# A minibinder against a Fido domain-containing protein

The target was a Fido domain-containing protein from *Fundidesulfovibrio magnetotacticus*.

Target sequence: MQLAAHGEPDVFDLAAAYAFGIARDHPFMDGNKRTAYVACMLFLRLHGAWVRISAAARVVLFERLGKGELGQDALAARLRAGSEK

Starting binder: DLELAAEILKGIMKAAKKAKNWKEFLEKLIKILEKFVDKMPPPKKTIVKKFIKGLKKVIKKTDDDDDDTDDAYFELFDEIDKIPR

Modelled complex:
Amino acid sequence: MQLAAHGEPDVFDLAAAYAFGIARDHPFMDGNKRTAYVACMLFLRLHGAWVRISAAARVVLFERLGKGELGQDALAARLRAGSEK
Amino acid sequence: DLELAAEILKGIMKAAKKAKNWKEFLEKLIKILEKFVDKMPPPKKTIVKKFIKGLKKVIKKTDDDDDDTDDAYFELFDEIDKIPR
Repeated sequence: MQLAAHGEPDVFDLAAAYAFGIARDHPFMDGNKRTAYVACMLFLRLHGAWVRISAAARVVLFERLGKGELGQDALAARLRAGSEK
Repeated sequence: DLELAAEILKGIMKAAKKAKNWKEFLEKLIKILEKFVDKMPPPKKTIVKKFIKGLKKVIKKTDDDDDDTDDAYFELFDEIDKIPR
């Protein structure tokens, strides 16, 4: 829900927050990036959002997320840019 | 709705902490989704059923000794992208 008066995050902001948390704060092994991706895609699809990003670009995107080289807002922006109506 | 997505994500985060490897995580995730799918209204119910089907295909391709190789990432991304809208 996007209500400017309340300043609430949209679905891409929320998806990015969950992916960021999984990638950085829940360290089981090298599976964190794959877990973050699956959780992110599931959340988006549950809210009617479909994102198309090439496989190569997704590897880079989630690798940077895991390394701390990609901010949460940057991830949200990339997901939003790839969204299909 | 947001409340249902939050419950699923809480379960995902618990599964990520408890799973010993990627395959075990996928098994736990499928159980979580199967637990909630019957409570979902039709558009979300169908989306989750298709997601479960895709995850079961990923599990069939996943060894117990799975590592975070580039091939494992490409296989996951490919299977998730194949899940129909």

All structures and binding changes described here were computed for each variant, and none was measured.

## Helix 2 and the flanking helices

The first candidate carried L9A and D81E, and there was reason to expect binding neither stronger nor weaker. The binder's Ala9 still lay against the target's Tyr18, and its Glu81 kept the salt bridge to the target's Arg58. Preserving both contacts may explain the tolerance, and the starting design stayed in place.

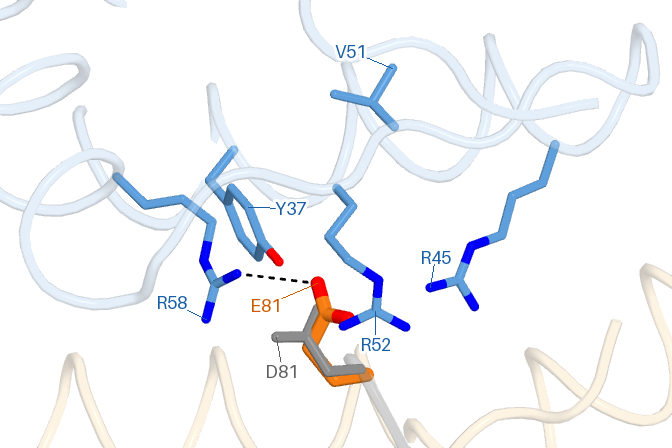
D81E near the target's Arg45 and Arg58, with the old side chain gray, the new one orange and target residues blue. Here and below, any dashes link polar atoms that lie close in one sampled model; the text counts only contacts that most of the models share.

Were F25N and L29T adopted, the target was predicted to be held far more weakly. The binder's Phe25 had rested on the target's Thr35, and its Leu29 had grazed Val38. With both made polar, no reliable bound arrangement emerged, perhaps because helix 2 needed them to pack within the binder as well.

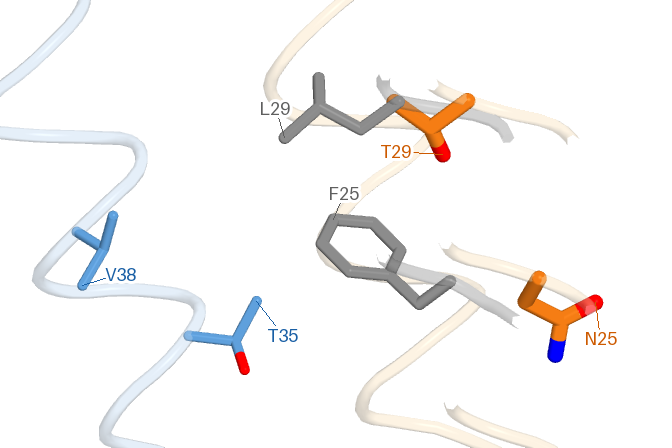
F25N and L29T with the target's Thr35 and Val38.

L33I and Y73N in the binder left predicted binding about as it was, and were not kept. Ile33 met the target's Leu42 as leucine had. Tyr73 had hydrogen-bonded to the target's Lys33 and lain against Lys33 and Arg34, whereas Asn73 bonded to and packed against Arg34. One polar contact apparently stood in for another.

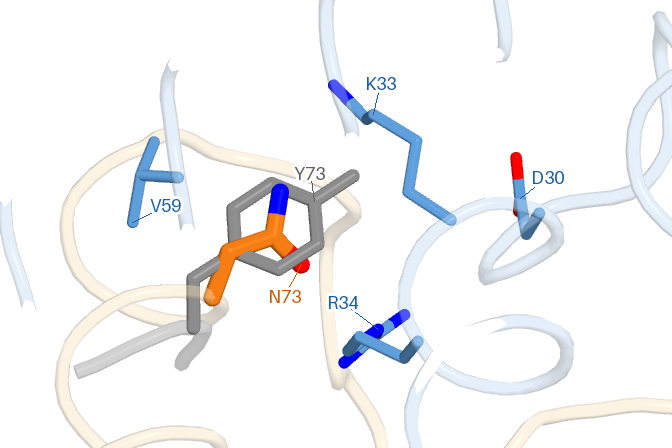
Y73N beside the target's Lys33 and Arg34.

Checked in silico, L29I looked like a downgrade. Either side chain only brushed the target's Val38, so direct contact did not explain the result. Isoleucine's branch near the backbone may have disturbed helix 2, and the binder's Asp66 lost its salt bridge to the target's Arg34.

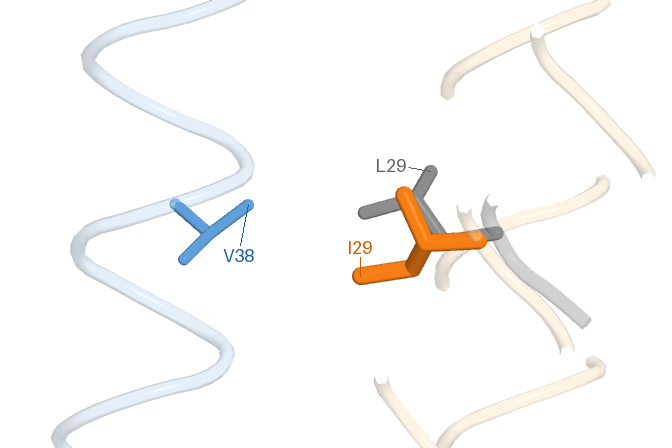
L29I near the target's Val38.

## The aromatic side chains and the interface edges

Predicted binding by the F77L variant trailed that of the best design so far. The binder's Phe77 had spanned the target's Tyr37, Ala55, Arg58 and Val59. Leucine reached only Tyr37 and Arg58, and the binder shifted, suggesting that this patch needed the breadth of the ring.

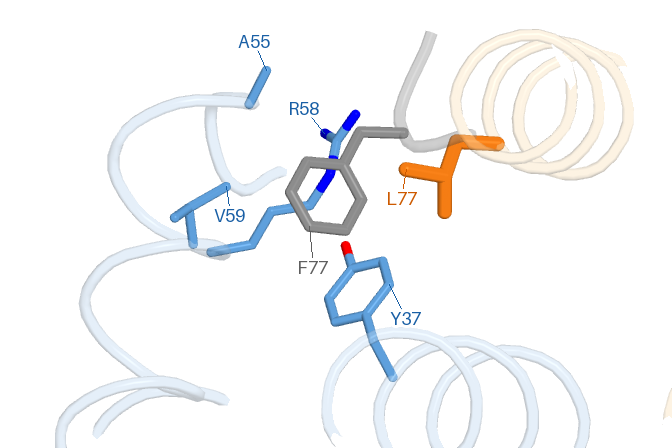
F77L among the target's Tyr37, Ala55, Arg58 and Val59.

The verdict on K17L with P84V was poorer predicted binding. The binder's Leu17 and Val84 settled against the target's His26 and Trp50, respectively, which the old residues had only skimmed. However, the binder moved and its Ile47 left the target's Arg45, so new contact at the edges may have cost fit elsewhere.

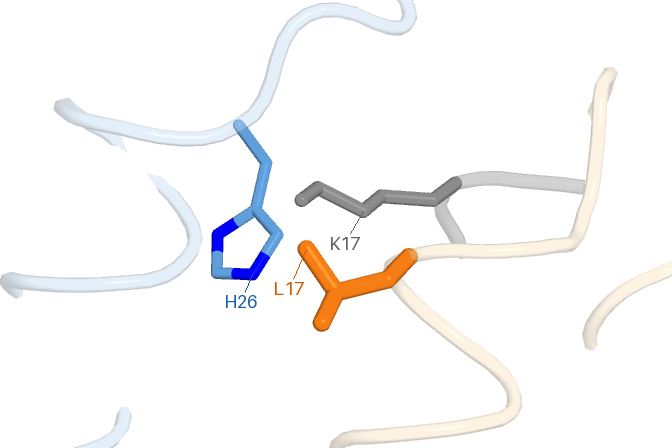
K17L beside the target's His26.

For W22D with F74Y, there was reason to expect weaker binding. The binder's Trp22 had covered the target's Arg34 and Thr35. Asp22 gained a salt bridge to Arg34 and a hydrogen bond to the target's Gly31 backbone, but gave up Thr35. The binder's Tyr74 kept the target's Val59 and lost Ala55. The new polar bonds apparently did not repay the lost packing.

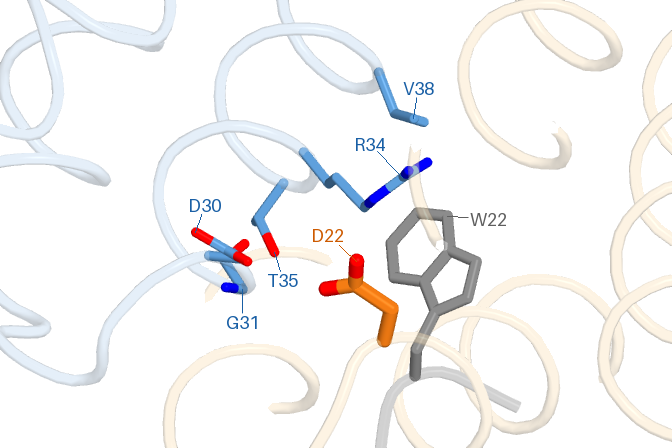
W22D near the target's Gly31, Arg34 and Thr35.

Adopting F51Y and D67H was expected to loosen the hold on the target. The binder's Phe51 had touched the target's Val38, Leu42 and Arg45, but Tyr51 kept only Leu42 as the binder shifted. His67 lost aspartate's faint contact with the target's Arg34. A hydroxyl may have suited the largely nonpolar patch poorly, though neither mutation was tested alone.

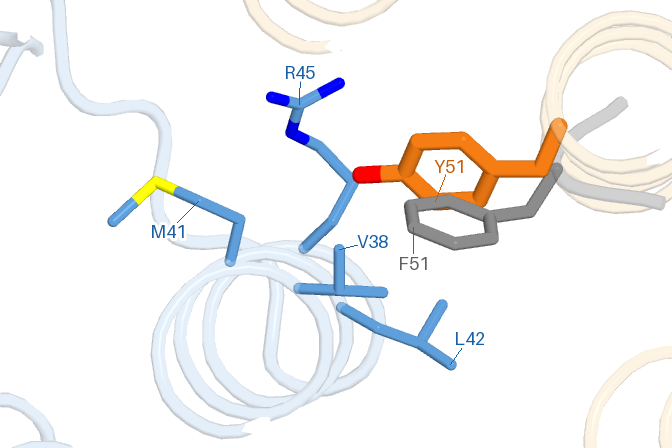
F51Y with the target's Val38, Met41, Leu42 and Arg45.

W22Q in the binder weakened predicted binding. Glutamine touched the target's Gly31 instead of Arg34 and Thr35. Because this mutation stood alone, it more directly suggested that position 22 needed a broad, nonpolar surface.

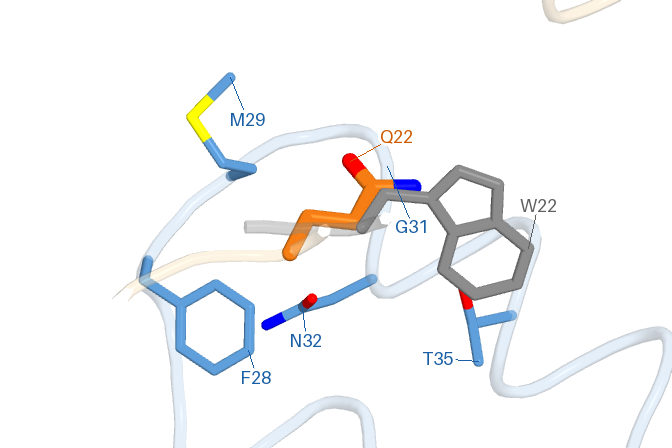
W22Q near the target's Gly31 and Thr35, with the old binder laid onto the new pose.

In silico, K44W with I80F appeared to be a step down. The binder's residue 44 moved from the target's Leu46 to Arg45. Its Ile80 had packed against the target's Tyr37 and Met41 and made a backbone hydrogen bond to Arg45, while Phe80 lay against Leu42 and Arg45 without that bond. The added bulk probably forced the accompanying shift of the binder.

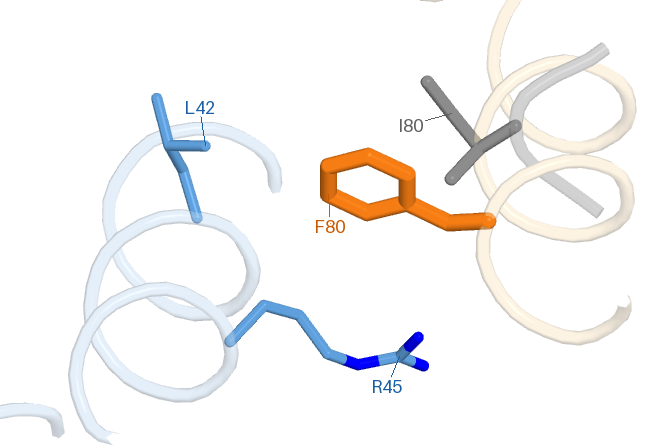
I80F with the target's Leu42 and Arg45, the old binder laid onto the new pose.

## Helix 1 and the surface around the target's Arg45 and Arg58

Predicted binding by the A5I variant surpassed that of the starting design, making it the best design so far. The binder's Ala5 had touched the target's Phe43, whereas Ile5 reached Leu46, plausibly burying more nonpolar surface. The binder's Met13 also moved from the target's His26 to Tyr18 and Ile22, but weaker candidates had shown that change too.

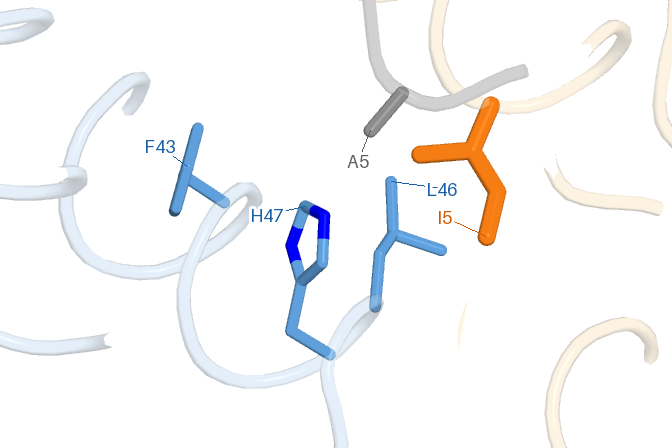
A5I beside the target's Phe43, Leu46 and His47.

On this new background, D67Y with F77D came out with far poorer predicted binding. The binder's Tyr67 found no lasting partner. Its Asp77 hydrogen-bonded to the target's Tyr37 and paired with Arg58, but abandoned Ala55 and Val59. As with F77L, losing the ring was a likely cost, although D67Y may have contributed.

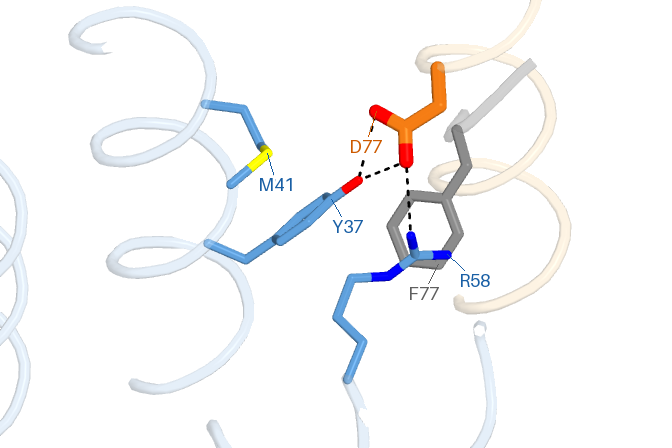
F77D with the target's Tyr37 and Arg58, the old binder laid onto the new pose.

There was reason to expect that I47L with F74L made binding stronger, and both were carried forward alongside A5I. The binder's Leu47 kept the target's Arg45 but lost Trp50. Its Phe74 had covered the target's Ala55, Ala56 and Val59, while Leu74 merely grazed Ala55. The binder's Ile12 did reach the target's Leu42, but the contacts did not readily explain the gain.

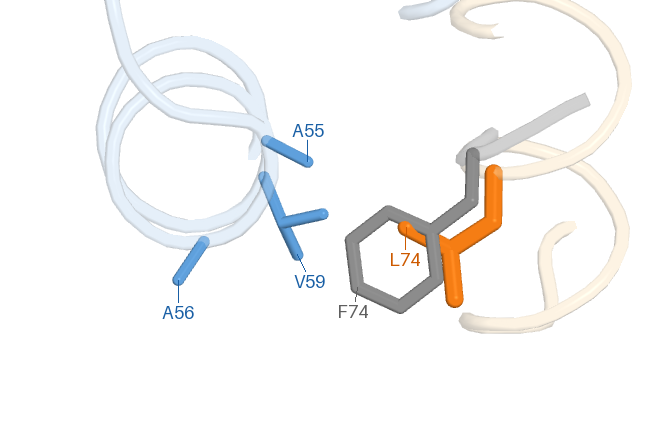
F74L near the target's Ala55, Ala56 and Val59.

With K20N and I83L adopted, the predicted hold on the target became much weaker. The binder's residue 20 traded a glancing contact with the target's Met29 for one with Phe28. Its residue 83 lost a backbone hydrogen bond to the target's Arg45, and its Phe51 also parted from that arginine. Loosening around Arg45 may have mattered, though the two mutations were not separated.

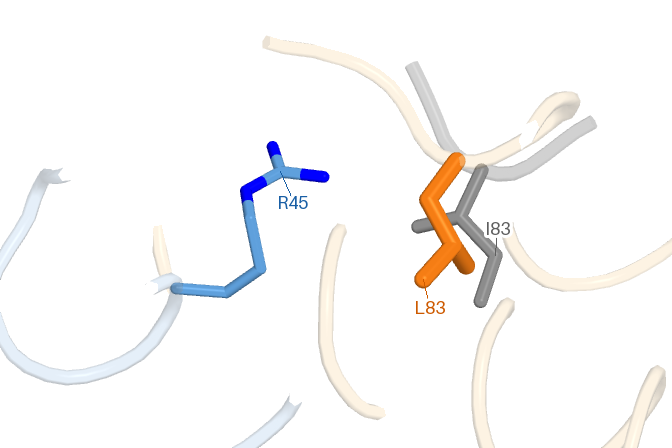
I83L beside the target's Arg45.

## The faces along the target's Leu42, Tyr18 and Arg34

F51I in the binder reduced predicted binding. In the best design so far, Phe51 lay across the target's Met41, Leu42 and Arg45, but isoleucine reached only Leu42. Tyrosine had retreated in the same way, suggesting that phenylalanine's particular shape mattered beyond being nonpolar or aromatic.

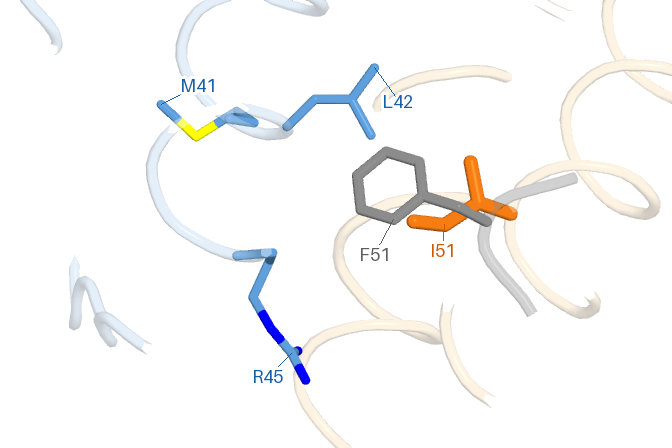
F51I with the target's Met41, Leu42 and Arg45.

Checked in silico, L9M with W22F looked like an upgrade, and both were kept. The binder's Met9 packed against the target's Tyr18 and Phe43 as Leu9 had, though without its backbone hydrogen bond to Tyr18. Its Phe22 retained the target's Arg34 and Thr35, added Val38 and formed a backbone-to-backbone hydrogen bond with Asp30. The smaller ring may have seated better, but the credit belonged to the pair.

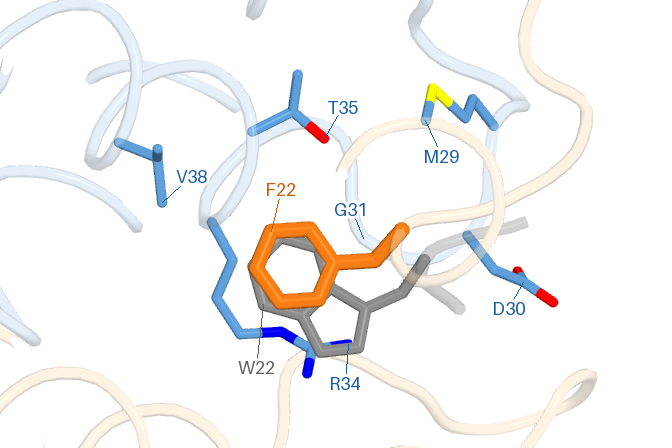
W22F among the target's Asp30, Arg34, Thr35 and Val38.

## What the target wants from a binder

The best design overall combined A5I, L9M, W22F, I47L and F74L. It was predicted to bind far better than the start, with a confidently modelled interface.

Final binder: DLELIAEIMKGIMKAAKKAKNFKEFLEKLIKILEKFVDKMPPPKKTLVKKFIKGLKKVIKKTDDDDDDTDDAYLELFDEIDKIPR

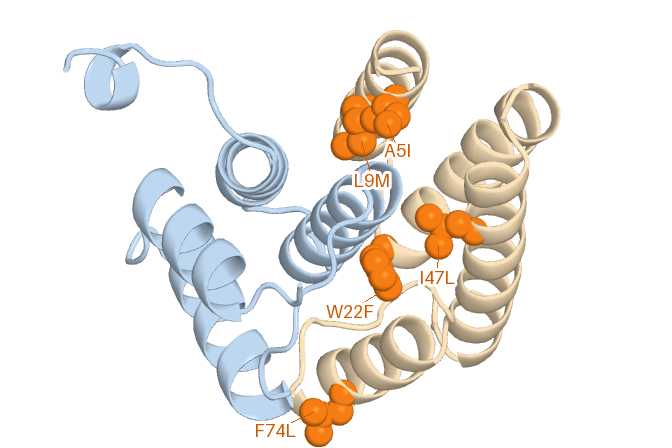
The final complex, with the target pale blue, the binder pale orange and side chains that differ from the start as orange spheres.

The predictions favored aromatic rings at three binder positions: 22 over the target's Arg34, Thr35 and Val38; 51 against Leu42 and Arg45; and 77 across Tyr37, Ala55, Arg58 and Val59. Phenylalanine served at each, whereas position 74 did not need a ring.

Around these, they favored nonpolar binder side chains: Ile5, Met9 and Met13 along the target's Tyr18, Ile22, Phe43 and Leu46, Phe25 and Leu29 in helix 2, and Leu47 against the target's Arg45. The binder's acidic residues 66, 68 and 81 complemented the target's Lys33, Arg34 and Arg58.

Candidates fared worse in the predictions when they replaced the key rings with polar or aliphatic side chains, even where a salt bridge resulted. The same held for those that made positions 25 and 29 polar, added bulk at 44 and 80, or lost backbone hydrogen bonds to the target's Arg45.